Mutating a minibinder against a putative pre-16S rRNA nuclease

The binder covered an exposed β-strand edge on its target, a putative pre-16S rRNA nuclease from Acidobacteriota, together with the flanking helices and part of the C-terminal tail. This surface offered backbone hydrogen bonds, a patch of valines, leucines and alanines, and a charged rim.

Target sequence: MRWLGLDVGASRVGVAVGDEAEGVVTALDPLPFASPEELAHRVAALAAEQGCGAVALGVPRTRRGTSRGERRVAAVARALGQFPELSLVLVDETGTTAEAEARLRAAGVPRRRWPALVDGVAATILLEDVFASRRRGGLTSLT

Starting minibinder, 63 residues: MNIEIILKSRKDRVLIISIVGDGVSAPKNDPEIWVLAQSVKPDSDPFEVYLKFKKVWDKLEER

The predicted pose of the binder on its target:
């Protein structure tokens, strides 16, 4: 099954697409964030276009408890939850932005290009992490 | 709607809870997680569901 991965920022949404069976994940162009409802409609349309049945949404671990970031993700999750054809996956997210920056640095990408690329790379990492976690979860239970 | 929640441990453990229609897939060897999973309604707010499981999961990880 194909999946979309979303990394929701204040003004832009990082997007990736991947096939869980193949394990290949590709960054797509970011989406603008105008409102949770408009974003959810854009995501549903993109999912239909890409043949995706699931959407992974990263829930950031806030160190300072910022209510805006938390409210933004909560509103997006609620809006996406109103599309019955989609499976919504909420995943605990740790350090995806830092890892995205590390990947850009290792690839020799100039820092001036990072603002245009980092959201897509973070979304890729998010979706890769979802696939890895589901492989481990299928073989492991809490004991 | 189908909802899945993925929570990760710093020690490489993973908790996955799947809510499909009226069905819930959750580990039965943790009674607090299992009871919480049985309380999820089809029209529940996905983020509120996530927070409830996150709160319980974080307690378990402290131990």

In the starting design, N2, E4 and I6 of the binder's first strand paired through their backbones with target L88, L90 and D92. From the binder's second helix, P46, F47 and Y50 lay over the hydrophobic patch. All structures and binding effects described here were model predictions, and experiments might show otherwise. Each candidate was made from the reference, the best design up to that point, and compared with it.

1. I5L moved the branch point of a side chain in the binder's first strand, where isoleucine had only grazed target L90. Predicted affinity was compromised, and the starting design remained the reference. The candidate could not be placed on the target with confidence, so no contacts explained the loss. Leucine's weaker preference for strands may have mattered in this particular sequence.

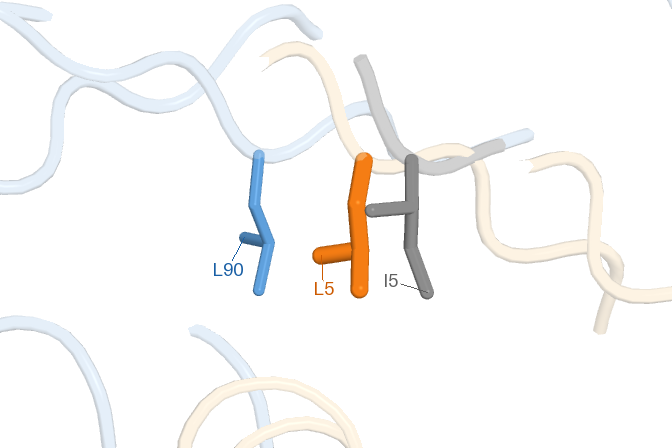
Close-up of I5L beside target L90, with the old side chain in gray, the new one in orange and target residues in blue. Dashes in these pictures mark polar contacts in a single prediction; the description keeps to bonds found in a majority of the models.

2. S25E put an acid in the binder's third strand, where serine had made no lasting contact with the target. On this prediction, the mutation would leave binding about the same, and it was not kept. The glutamate merely brushed target L139. Small shifts elsewhere, including a salt bridge from binder D12 to target R136, apparently brought no net benefit.

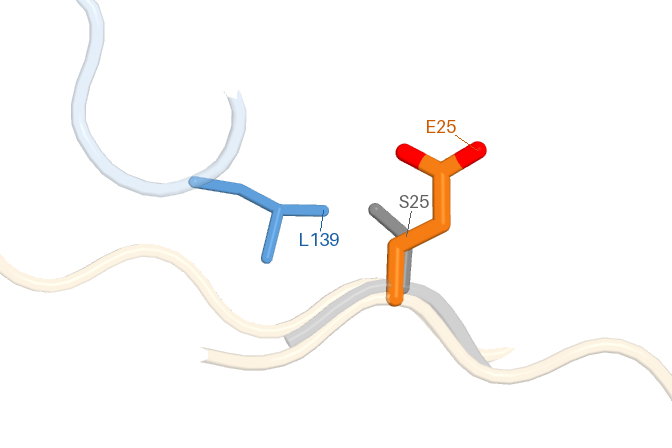
Close-up of S25E with target L139.

3. R13T replaced a second-strand arginine that had no steady partner on the target. The candidate was expected to bind about as avidly as the reference, which stayed in place. Threonine found no partner either, suggesting that this position contributed little to recognition, although neighboring binder D12 again bridged to target R136.

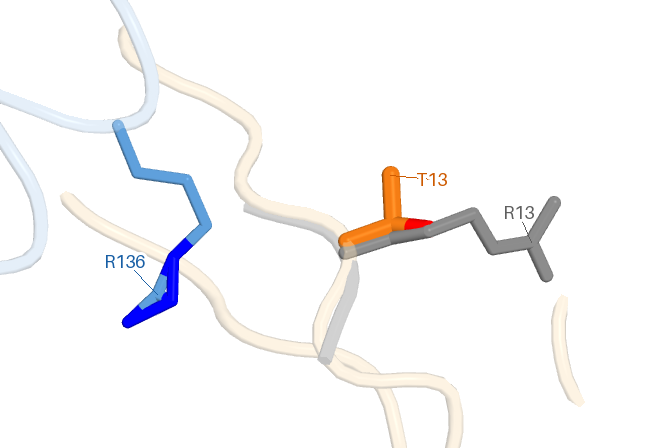
Close-up of R13T with target R136.

4. K8R exchanged one base for another in the first strand, where lysine had made a salt bridge with target D129 and a backbone hydrogen bond to target R61. The computed effect on binding was neutral, and the reference was unchanged. Arginine preserved those contacts and added hydrogen bonds to target D92, while binder Y50 lost its own bond to that residue. The gain and loss may have offset each other.

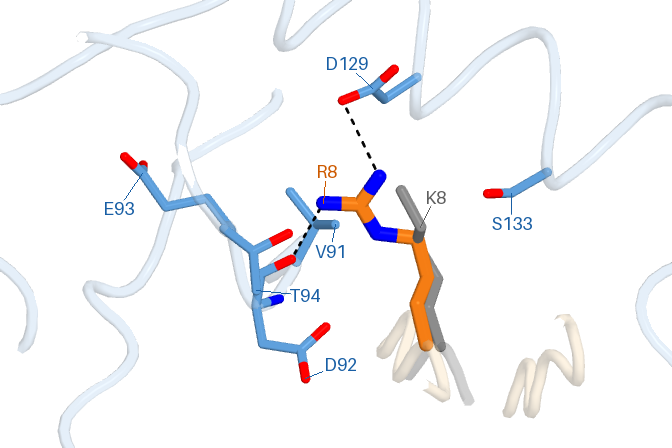
Close-up of K8R with target D92, T94, D129 and S133.

5. L7V, P27R and N29V were made together. Binder L7, in the first strand, had lightly touched target D92; of the two binder loop residues, P27 had no stable contact and N29 skimmed target T143. The combination seemed unfavorable to predicted binding and was dropped. No reliable bound arrangement emerged, and the loss could not be assigned to any one mutation.

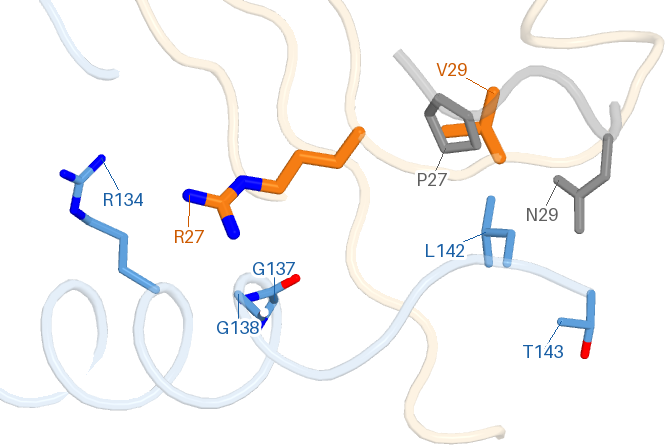
Close-up of P27R and N29V, laid onto the earlier design's pose, with target R134, G137, G138, L142 and T143.

6. E4D, F47M and Y50I altered the first strand and second helix. Besides its strand pairing, binder E4 had formed a salt bridge with target R134. Binder F47 had rested on target V59, E70, V73 and A74, while binder Y50 covered target V59 and L90 and hydrogen-bonded to target D92. The mutations greatly weakened modelled binding and were discarded. The candidate's placement was uncertain. Removing both aromatic rings plausibly left the hydrophobic patch poorly covered, and the shorter acid may have fallen short of its partner, but these effects were not separated.

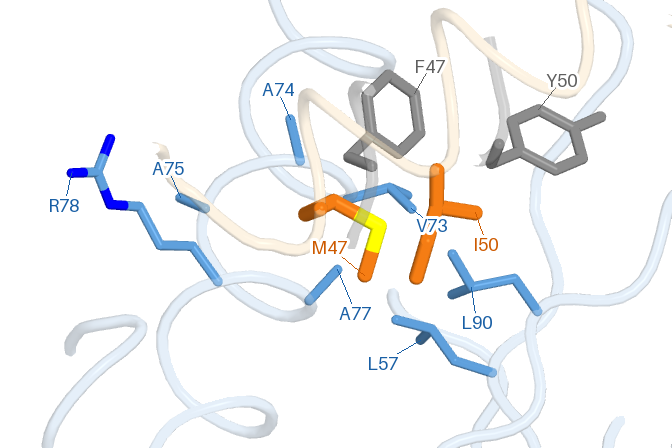
Close-up of F47M and Y50I, laid onto the earlier design's pose, with target V73, A74, A77 and L90.

7. R13K kept the positive charge at the second-strand position where arginine had held no steady contact. Predicted affinity was essentially unaltered, and the reference stood. Lysine also left the target unengaged. Together with the threonine result, this suggested a position indifferent to modest changes of size or charge.

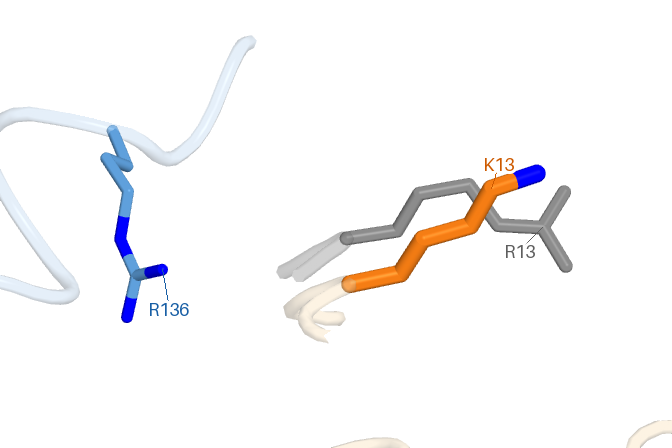
Close-up of R13K with target R136.

8. K54E reversed a charge in the second helix, where lysine had bridged to target D92 while lying near the like charge of target R61. On this prediction, binding would be little different, so lysine was retained. Glutamate only grazed target R61; the salt bridge disappeared, as did the hydrogen bond from binder Y50 to target D92. Relief of the repulsion may have compensated for the lost attraction.

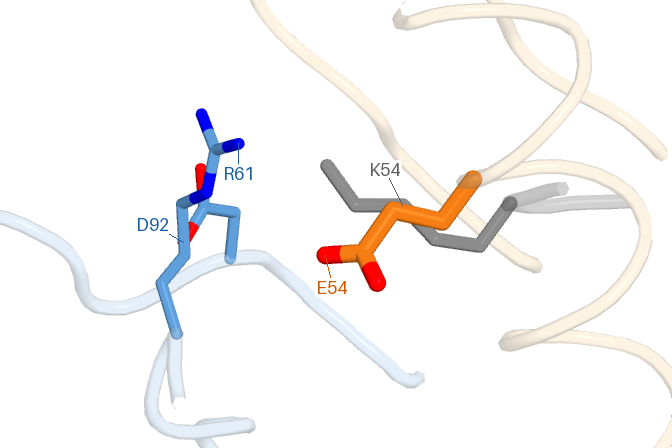
Close-up of K54E with target R61 and D92.

9. M1L, N29M and L51I changed the binder's N-terminus, a loop and the second helix. Binder M1 had lain against target L80, G81 and L88, binder N29 had brushed target T143, and binder L51 had no regular partner. The candidate was predicted to bind about as avidly as the reference and was not adopted. None of the new side chains held a contact, which suggested that the terminal methionine's packing was dispensable.

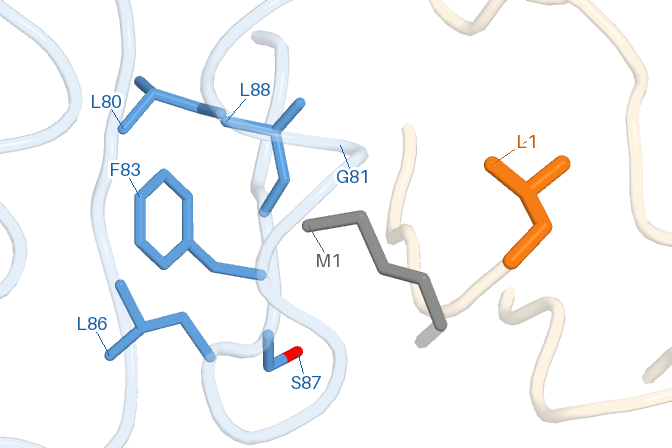
Close-up of M1L with target L80, G81 and L88.

10. P27T replaced the loop proline just beyond the binder's third strand, a residue with no sustained target contact. Judged against the reference, the computed effect on binding was a large improvement, and this candidate became the new reference. Threonine settled against G137 and L139 in the target's tail. Binder S18 also reached target L139, and binder K8 gained packing and a backbone hydrogen bond with target D92. Proline restricts the backbone and lacks an amide hydrogen, so its removal may have let the loop fit the tail, with threonine's methyl group supplying a small nonpolar surface.

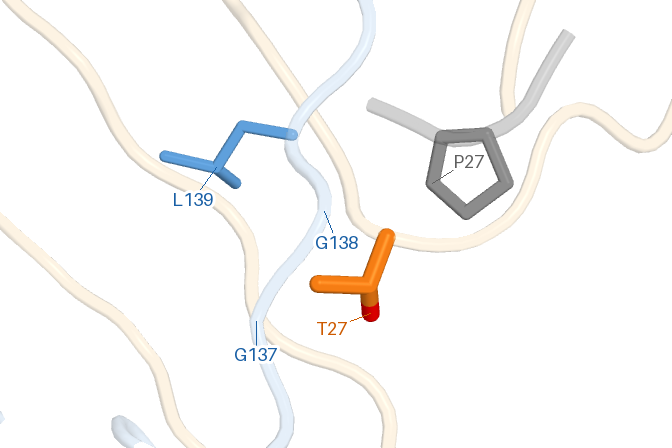
Close-up of P27T, with the earlier binder laid onto the candidate's pose, showing target G137, G138 and L139.

11. N2R introduced a long, charged side chain at the start of the first strand, where asparagine had leaned on target S87 and paired with the backbone of target L88. Placed in the reference, it appeared unfavorable to predicted binding and was set aside. Arginine kept both contacts and added a hydrogen bond to the backbone of target E85. Binder M1 lost its packing, but a similar loss had been tolerated in candidate 9, so the contacts did not clearly explain the result.

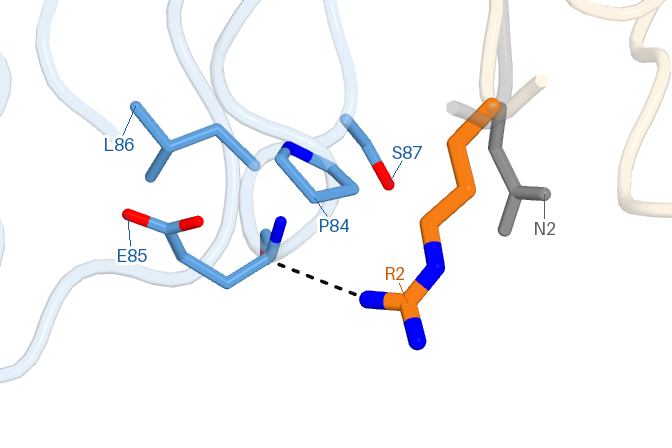
Close-up of N2R with target P84, E85, L86 and S87.

12. A37L enlarged a residue in the binder's first helix that had sat against target L142. The mutation weakened modelled binding, and alanine was kept. Leucine made no steady target contact, and binder S18 parted from target L139. The small alanine probably left room for the target's tail that a bulkier side chain took away.

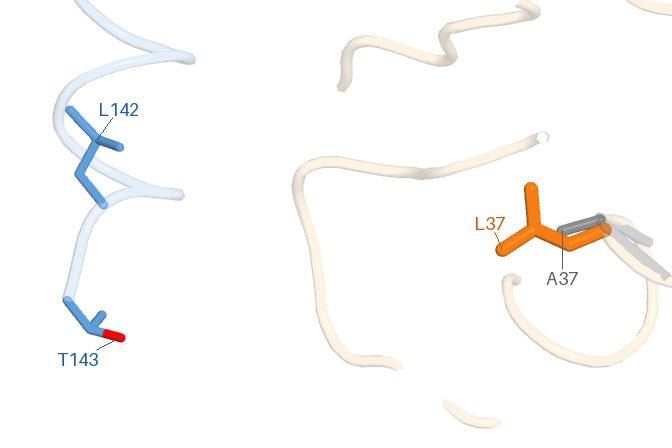
Close-up of A37L with target L142 and T143.

13. I6F, D22A and A26Q came together. Binder I6 had paired with the target strand while nestling among target V89, V91, V130 and S133. Binder D22, in a loop, had made a backbone hydrogen bond to target T143, and binder A26, in the third strand, had paired with target T140 and touched target L142. Predicted affinity was severely compromised, and the reference was retained. No dependable complex was obtained. Crowding by phenylalanine or glutamine was a plausible cause, although neither was tried alone.

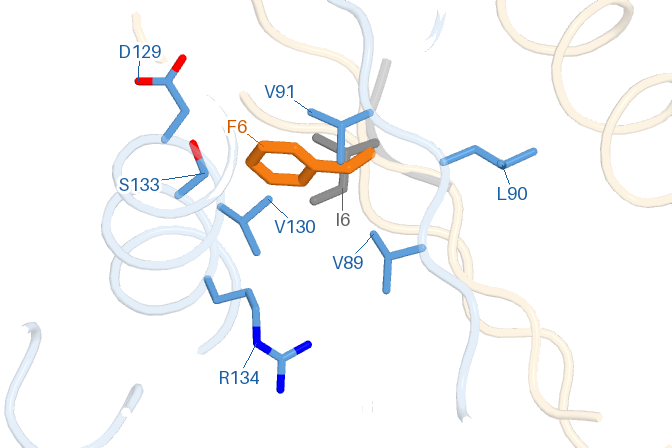
Close-up of I6F with target V89, V91, V130 and S133.

14. I3L reshaped a first-strand side chain that had scarcely reached target L88. On this prediction, binding would be much the same, and the reference did not change. Leucine lay against both target L88 and L90, while binder M1 let go of target G81, L86 and L88. One hydrophobic contact may simply have replaced another.

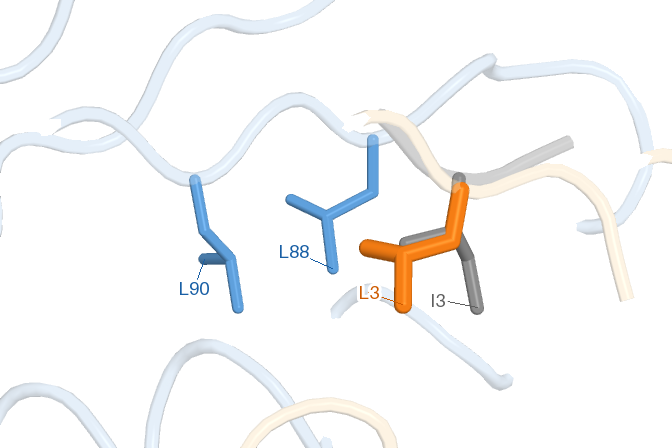
Close-up of I3L with target L88 and L90.

15. I6P, T27M and Q38S involved the first strand, a loop and the first helix. Binder I6 had paired with target L90 and D92, binder T27 had rested on target G137 and L139, and binder Q38 had hydrogen-bonded to the backbone of target L142. The candidate was expected to bind far less avidly than the reference and was discarded. Its position on the target remained unresolved. Proline cannot donate a backbone hydrogen bond, making broken strand pairing a likely cause, though either change facing the tail could have contributed.

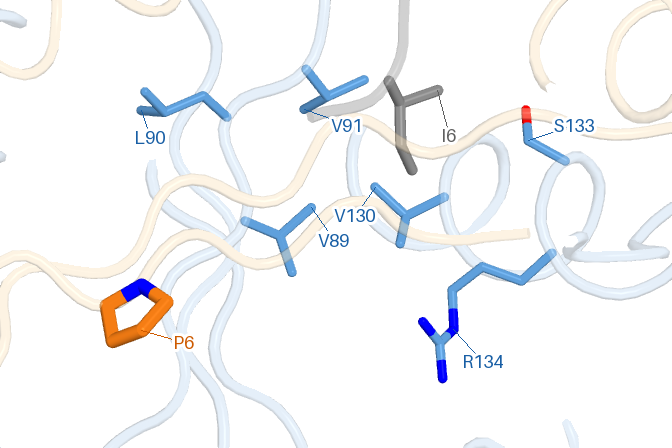
Close-up of I6P, laid onto the earlier design's pose, with target V89, L90, V91 and V130.

16. M1L, L7H and D58A changed the N-terminus, first strand and second helix. Binder M1 had contacted target G81, L86 and L88, binder L7 had grazed target D92, and binder D58 had formed a salt bridge with target R61. The computed effect was a large reduction in binding, and the reference stood. Histidine gained a hydrogen bond to target D92, but alanine made no contact, and the terminal leucine only brushed target G81. Because M1L had been tolerated in candidate 9, the polar histidine or the missing salt bridge seemed the likelier cause.

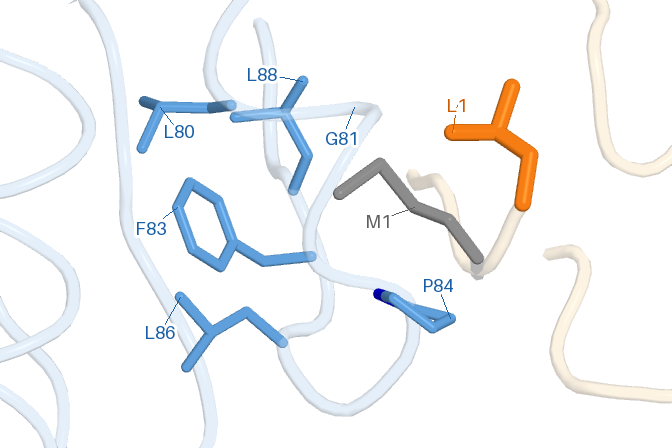
Close-up of M1L with target G81, L86 and L88.

17. I3L, I5L and K8R all fell in the first strand. Binder I3 and I5 had made glancing contact with target L88 and L90, respectively, while binder K8 had engaged target D92 and bridged to target D129. Placed in the reference, the combination seemed favorable to predicted binding, and it became the new reference. Binder L3 covered target L88 and L90, and binder L5 joined it on the latter. Binder R8 kept the backbone hydrogen bond to target D92 and lay against target T94 and R61, despite the latter's like charge, but no longer bridged to target D129. Singly, I3L and K8R had been neutral and I5L unfavorable, the last two before P27T was present. The leucines may have packed cooperatively, but no single mutation could be credited.

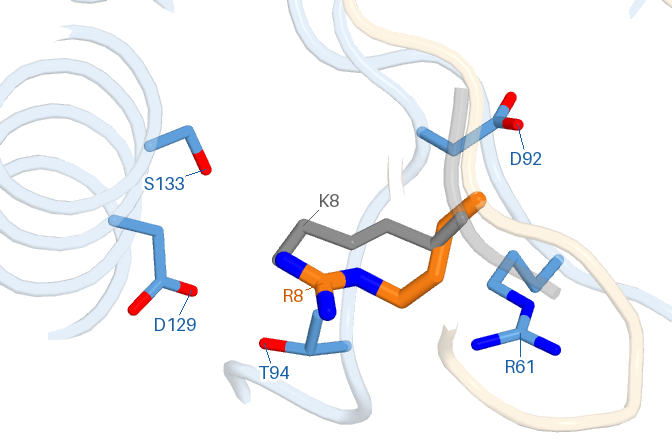
Close-up of K8R with target R61, D92, T94 and D129.

The best design overall was candidate 17, which carried I3L, I5L, K8R and P27T. It was predicted to bind far better than the starting design, and its interface was modelled with confidence.

Final sequence: MNLELILRSRKDRVLIISIVGDGVSATKNDPEIWVLAQSVKPDSDPFEVYLKFKKVWDKLEER

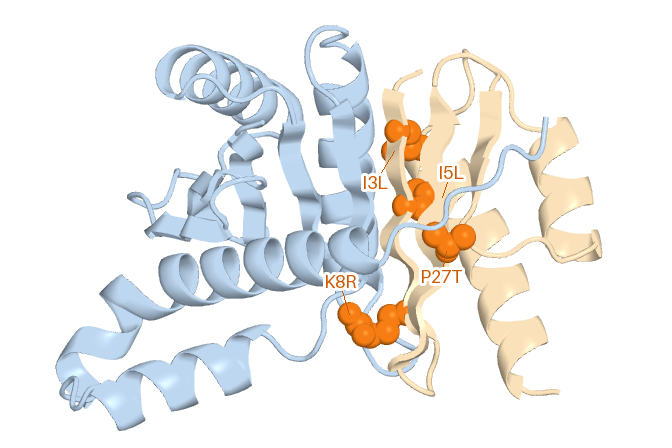
The whole final complex, with the target in pale blue, the binder in pale orange and the side chains that differ from the start as orange spheres.

The predictions favored a binder that extended the target's sheet, pairing binder positions 2, 4 and 6 with target L88, L90 and D92. The best version of this strand had asparagine at 2, glutamate at 4 to meet target R134, and isoleucine at 6 between the target's strand and helix. Leucines at 3 and 5 and arginine at 8 were favored as a set. Alongside them, aromatic binder F47 and Y50 covered the patch around target V59, although their individual contributions were never isolated.

The predictions also favored a close fit to the target's tail. Threonine in place of proline at binder position 27, against target L139, gave the only gain traced to a single mutation. Small alanines at binder positions 26 and 37 accommodated target L142, while binder W34 and Q38 hydrogen-bonded to its backbone. Binder positions 13, 25 and 54 tolerated the changes of charge that were tried.

The predictions argued against arginine at binder position 2 and leucine at 37. They also disfavored combinations that put proline or phenylalanine at 6, replaced the leucine at 7, or removed the aromatic pair. An added hydrogen bond or salt bridge was not in itself a sign of stronger predicted binding.